# Mutating a minibinder against a cupin domain-containing protein

The target is a cupin domain-containing protein.

Target sequence: MKRYTLLDNGSKWTEVTRGVRRKLIHTENLMMVIVEFNNGPATIPDPFHSHHHEQVSYVAEGELILFIEGVGKQQLKKGEMFAIPSGLPHTIQTLTPVVRIIDSFYPIRKEFLQ

Starting binder sequence: NVSPEELERMRRRVLRILRRATGKEDVEEIFKPVFEAKNYDEAVELFKRTAWELKAYKFTEDESFEVIAFLGEKYGV

Modelled complex:
């Protein structure tokens, strides 16, 4: 089934784990994901993670600290963006009760389609 | 909510994730404090701290969340 739009109201969230949910839309090679953390603030950052997909991200709600291996950390708030090259380890620590991030990936994250 | 058999399958899957993400074979011993924590919140904090201390860079997001989901089932949350 082809999907050209994802409406904010009425679209289905996937629960990833307690306090983390996402929804997404994609074409063949580009994917946009809304991920929402509802369990903040966190006292410890999530574990570092990496993926071959390139990522650009936008903070839609709340505040977080971005950690990039070999680079350092940066606090980001609503309206700010970050970019992760392929394979670069990174993670976040949420600073507010709710954090919403819009991630875009190339190529698509097929593991998110299950 | 899950059966003891399903919980054991989840545990084995988690151990495979931990071995791959850390590059270490003895993950059951290394993460023993996580599996023997007093409650879910302590287990999650210990998991994150241990992964951070080991500089375990190879998790995917979903793998990290899969470990946390297992802890939720193990500790009854």
């Amino acid at each position: 089934m082809k999907r050209y739009t994802l409406l904010d109201n009425g679209s289905k969230w996937t629960e990833v784990t307690r306090g983390v949910r996402r929804k997404l839309i994609h074409t063949e090679n580009l994917m946009m994901v809304i991920v929402e953390f509802n369990n903040g603030p966190a006292t410890i950052p999530d574990p570092f993670h990496s993926h071959h997909h390139e990522q650009v991200s936008y903070v839609a709600e709340g505040e977080l600290i971005l950690f990039i291996e070999g680079v350092g950390k940066q606090q980001l708030k609503k309206g700010e963006m970050f970019a992760i090259p392929s394979g670069l380890p990174h993670t976040i620590q949420t600073l507010t009760p709710v954090v919403r991030i819009i991630d875009s990936f190339y190529p698509i994250r097929k593991e998110f389609l299950q | 909510n899950v059966s003891p058999e399903e919980l054991e399958r989840m545990r084995r899957r988690v151990l495979r994730i931990l071995r791959r993400a850390t590059g270490k074979e003895d993950v059951e011993e290394i993460f023993k404090p996580v599996f023997e924590a007093k409650n879910y919140d302590e287990a999650v904090e210990l998991f994150k701290r241990t992964a951070w201390e080991l500089k375990a860079y190879k998790f995917t997001e979903d793998e990290s969340f899969e470990v946390i989901a297992f802890l939720g089932e193990k500790y009854g949350v």

All structures and outcomes here are computed, and none is measured by experiment.

## Step 1: Y40->W/K48->A

In binder helix 3, Y40 grazes target R18, while K48 rests on target I44 and forms a salt bridge with target D46. Consider this pair, which is predicted to weaken binding greatly. No reliable complex emerges. Losing the bridge is a plausible cause, although the bulky tryptophan may contribute.

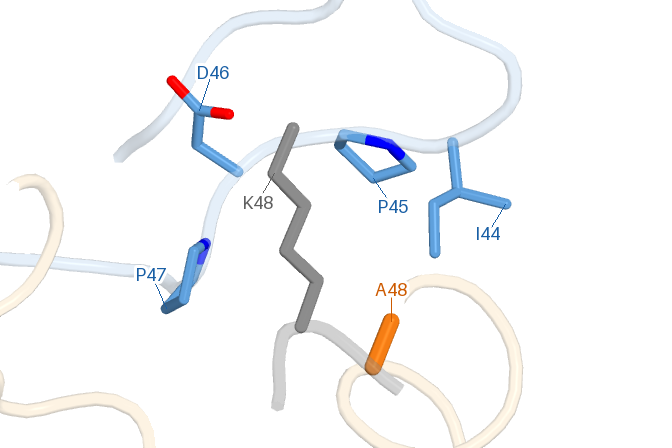
K48->A beside target I44, P45, D46 and P47, with the old side chain gray, the new one orange and target residues blue. Each close-up shows one of several predicted models, with close polar atoms joined by dashes; some don't hold up in repeat predictions, and the text doesn't count them.

## Step 2: F47->M/I68->M

Binder F47 lies against target P47, and I68, in binder helix 4, brushes target T17. If these mutations go ahead, the incumbent is expected to remain by far the better binder. The variant's placement is uncertain. Aromatic rings stack well on proline, which flexible methionine may imitate poorly.

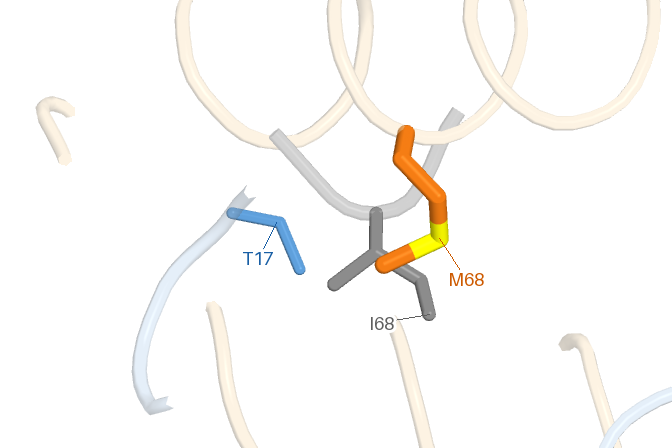
I68->M beside target T17.

## Step 3: Y57->F

Binder loop residue Y57 contacts target F48, E69 and P89, and its backbone hydrogen-bonds to target S50. In predicted binding, this mutation is neither a gain nor a loss. Phenylalanine keeps all these contacts, suggesting that the hydroxyl adds little. The incumbent retains tyrosine.

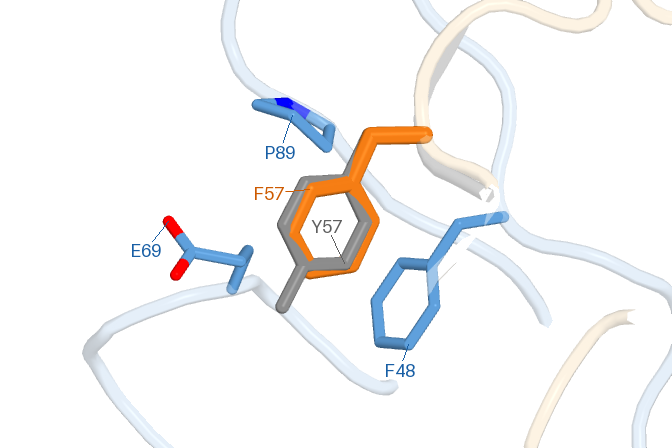
Y57->F among target F48, E69 and P89.

## Step 4: A56->I/E61->L

Binder A56, in the loop, skims target F48, while E61, in helix 4, touches target H49 and forms a salt bridge with target R109. Consider these replacements, which worsen modelled binding. No dependable pose results, possibly because leucine cannot pair with arginine's charge.

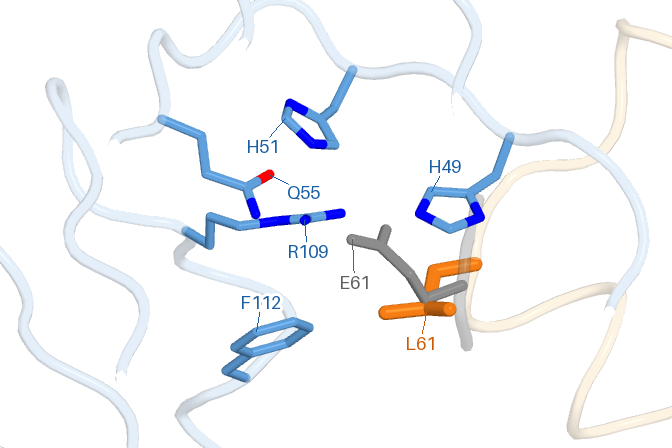
E61->L near target H49, R109 and F112.

## Step 5: F47->G/R49->K

Binder F47 and R49, both in helix 3, lean on target P47 and I44 respectively. If both change, the incumbent is predicted to bind far better. The variant cannot be placed confidently. Glycine removes the ring and tends to destabilize helices, making it the likelier culprit.

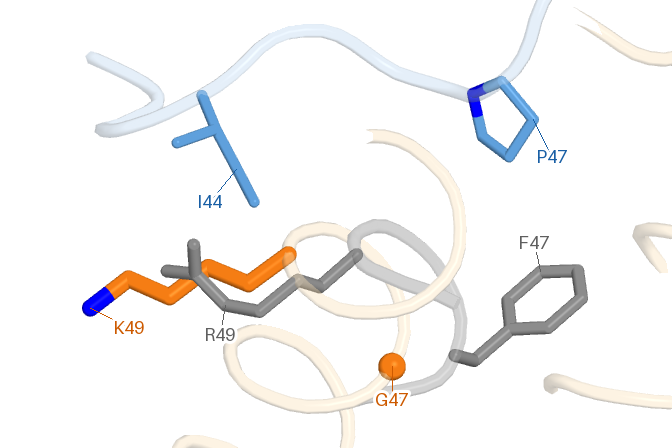
F47->G and R49->K with target I44 and P47.

## Step 6: E45->L

Binder E45, in helix 3, sits against target I44. In predicted binding, leucine is an improvement over the incumbent, and it is carried forward. It keeps that contact, although binder R49 and S64 no longer pack against target I44 and P47 respectively. A nonpolar side chain probably suits isoleucine's hydrocarbon surface better than a carboxylate, which is costly to shield from water.

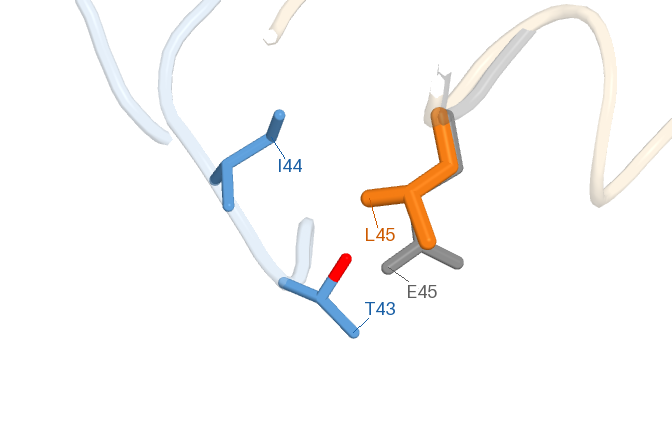
E45->L beside target T43 and I44.

## Step 7: K48->M/Y57->A

Binder K48 contacts target I44 and pairs with target D46, while binder Y57 meets target F48, E69, P89 and S50. Consider this combination, which sharply reduces predicted binding. No trustworthy arrangement is found. A charge and a ring disappear together, and either loss could be responsible.

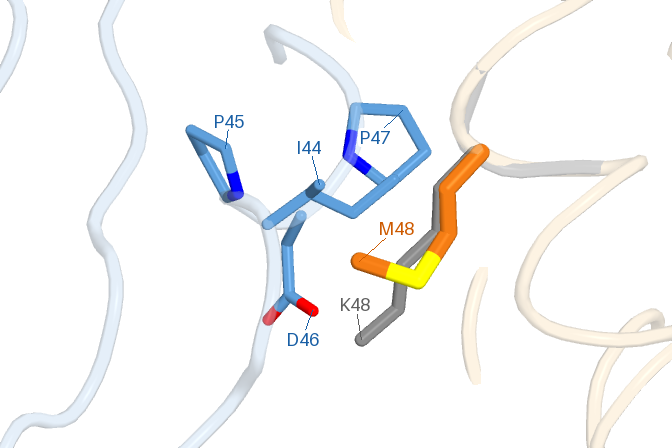
K48->M, overlaid on the earlier design's pose, near target I44, P45, D46 and P47.

## Step 8: F59->Y/S64->L

Binder loop residue F59 rests on target P47 and shares a backbone hydrogen bond with target S50. Binder S64, in helix 4, just reaches the same proline. If these mutations go ahead, the incumbent is expected to stay the better binder. The pose is unresolved, so contacts offer no explanation.

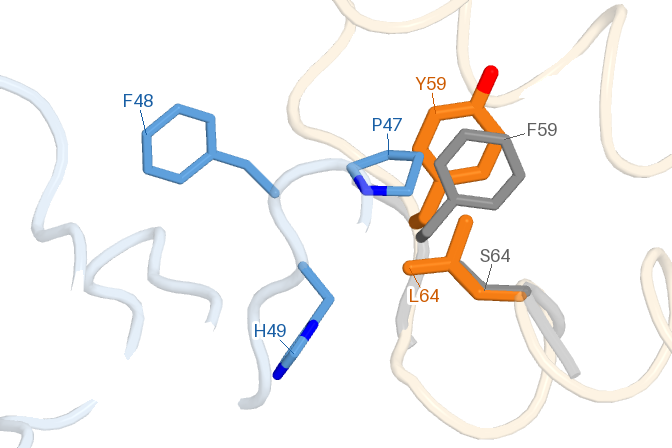
F59->Y and S64->L beside target P47, F48 and H49.

## Step 9: I68->K

Binder I68 makes only glancing contact with target T17. In computed binding, lysine is a large step backward from the incumbent. The variant has no convincing bound position, and so light an original contact does not explain the loss.

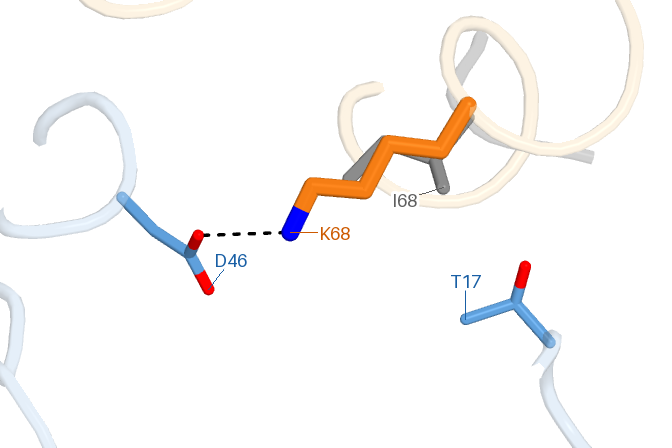
I68->K near target T17 and D46.

## Step 10: S64->K/F65->D

In binder helix 4, S64 grazes target P47, and F65 covers target V16, T17 and V20. Consider these mutations, which are predicted to impair binding severely. No reliable pose remains. Aspartate is probably a poor substitute for a ring against this largely nonpolar strand surface, though the lysine may also hurt.

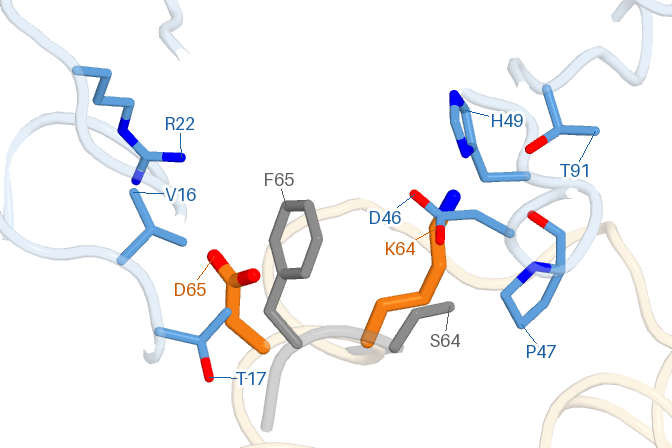
S64->K and F65->D, overlaid on the earlier design's pose, near target V16, T17, P47 and H49.

## Step 11: W52->L/G72->A

W52, in binder helix 3, contacts target P45, F48 and F67 and hydrogen-bonds to the backbone of target D46. Binder G72, in helix 4, has no lasting target contact. If both change, the incumbent is predicted to be outperformed, so both are carried forward.

Leucine keeps only the contacts with target P45 and F48, and alanine gains none, so the contacts do not explain the improvement. Leucine may fit more easily, or alanine may steady its helix.

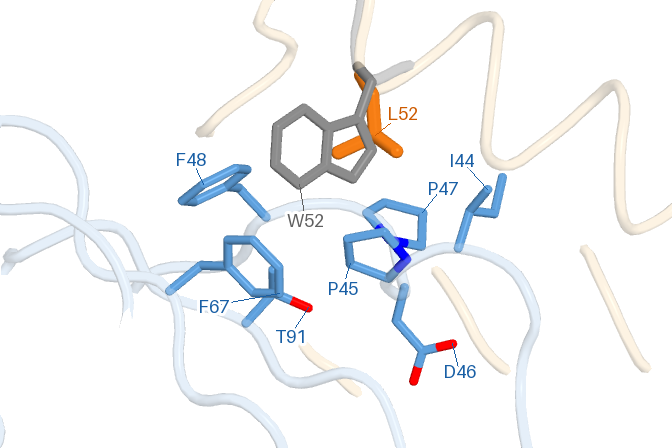
W52->L among target P45, D46, F48 and F67.

## Step 12: E61->L/F65->S

Binder E61 meets target H49 and R109, while binder F65 spans target V16, T17, V20 and F37. In predicted binding, this pair falls far behind the incumbent. The complex cannot be modelled confidently, plausibly because helix 4 loses both a salt bridge and a hydrophobic anchor.

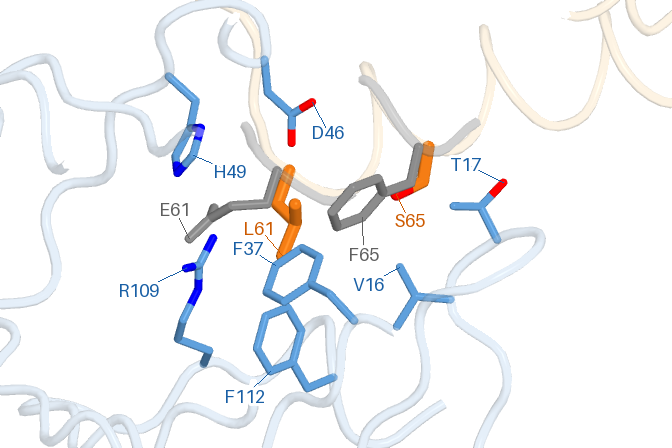
E61->L and F65->S near target V16, T17, F37, H49 and R109.

## Step 13: S64->I/I68->K

Binder S64 and I68 lightly touch target P47 and T17 respectively. Consider this pairing, which improves predicted binding and becomes the incumbent. Binder I64 nestles against target P47 and H49, binder K68 forms a salt bridge with target D46, and binder L52 gains contact with target P47.

The same lysine fares badly in step 9, so context matters. Isoleucine may seat the helix so that the bridge can form, but the mutations from step 11 are now present too.

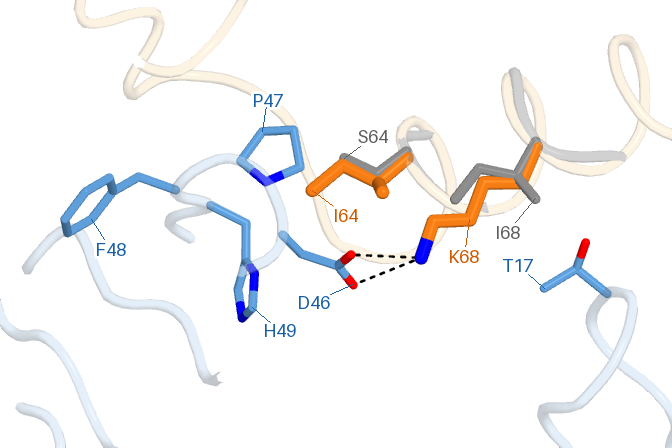
S64->I and I68->K near target T17, D46, P47 and H49.

## Step 14: F47->L/K58->I

Binder F47 presses on target P47, and binder loop residue K58 brushes target S50. If these mutations go ahead, the incumbent is expected to bind much better. The variant's position is uncertain. Removing this ring again accompanies a loss, although never in isolation.

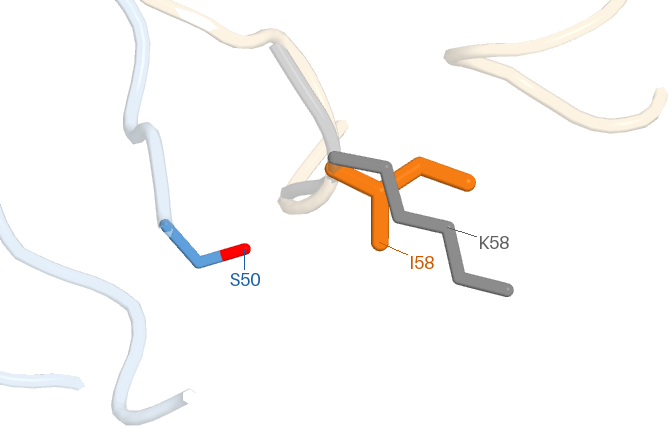
K58->I beside target S50.

## Step 15: L45->A/E61->F

Binder L45 contacts target I44, and binder E61 touches target H49 and pairs with target R109. In modelled binding, this pair is a major step backward. Alanine scarcely reaches target I44, phenylalanine meets target F37 and H49 without the bridge, and binder L52 loses target P47. The added aromatic contact apparently cannot repay these losses.

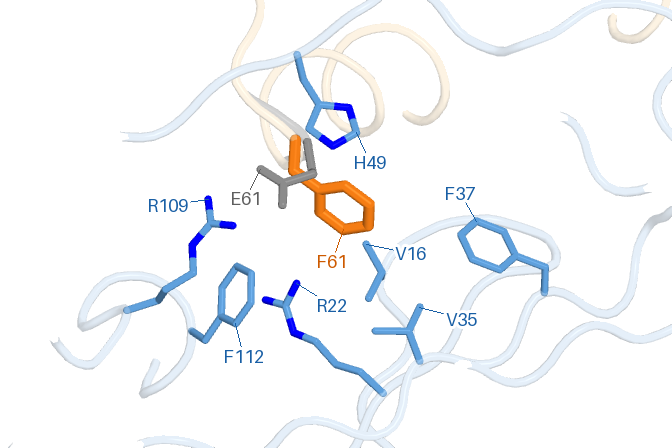
E61->F among target F37, H49 and R109.

## Step 16: Y57->R/F65->L

Binder Y57 engages target F48, E69, P89 and S50, while binder F65 covers target V16, T17, V20 and F37. Consider these substitutions, which weaken predicted binding. Arginine gains a salt bridge to target E69 but loses target P89 and S50. Leucine reaches only target V16 and T17. Binder L52 also loses target P47, and binder D62 loses target R22 and F112, suggesting that one or both rings help seat the wider interface.

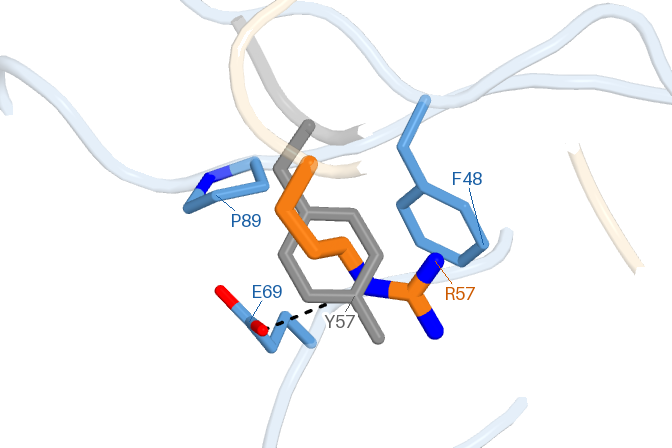
Y57->R among target F48, E69 and P89.

## Step 17: F47->Y/D62->S

Binder F47 touches target P47, while D62, in binder helix 4, forms a salt bridge with target R22 and contacts target F112. If both change, the incumbent is predicted to remain far stronger. Tyrosine keeps the proline contact, but serine merely grazes target E111. The lost aspartate interactions are therefore the likelier cause.

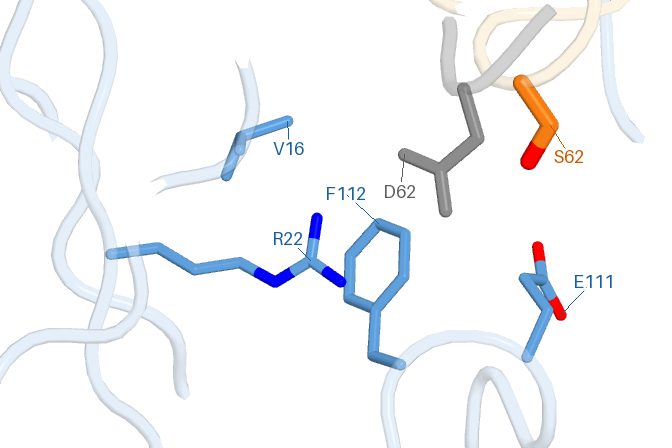
D62->S near target R22, E111 and F112.

## The final design

The best design carries E45->L/W52->L/S64->I/I68->K/G72->A and is predicted to bind far better than the start, with a confidently modelled interface.

Final sequence: NVSPEELERMRRRVLRILRRATGKEDVEEIFKPVFEAKNYDEAVLLFKRTALELKAYKFTEDEIFEVKAFLAEKYGV

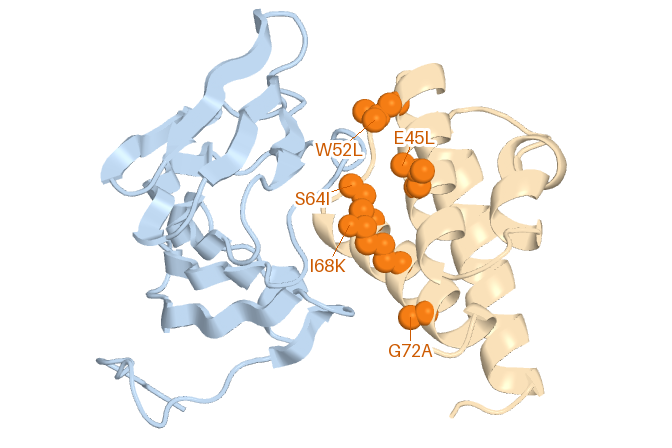
The final complex, with the target pale blue, the binder pale orange and side chains that differ from the start as orange spheres.

## What this target wants

The predictions favor nonpolar packing along the target loop from I44 to H49, supplied by binder L45, F47, A51, L52, F59 and I64. Only the benefit of L45 is isolated by a single mutation. They also favor aromatic rings at binder position 57, where tyrosine or phenylalanine meets target F48 and P89, and at position 65, against the target's strands.

Around this packing, the favored charges are complementary: binder K48 and K68 face target D46, binder E61 faces target R109, and binder D62 faces target R22. Binder K68 is favored only in the design that also has L52, I64 and A72.

The predictions argue against removing the binder's rings at 47, 57 and 65 or its charges at 48, 61 and 62, though each warning rests on paired mutations. They also discourage trading an established contact for a new one without checking what the rest of the interface loses.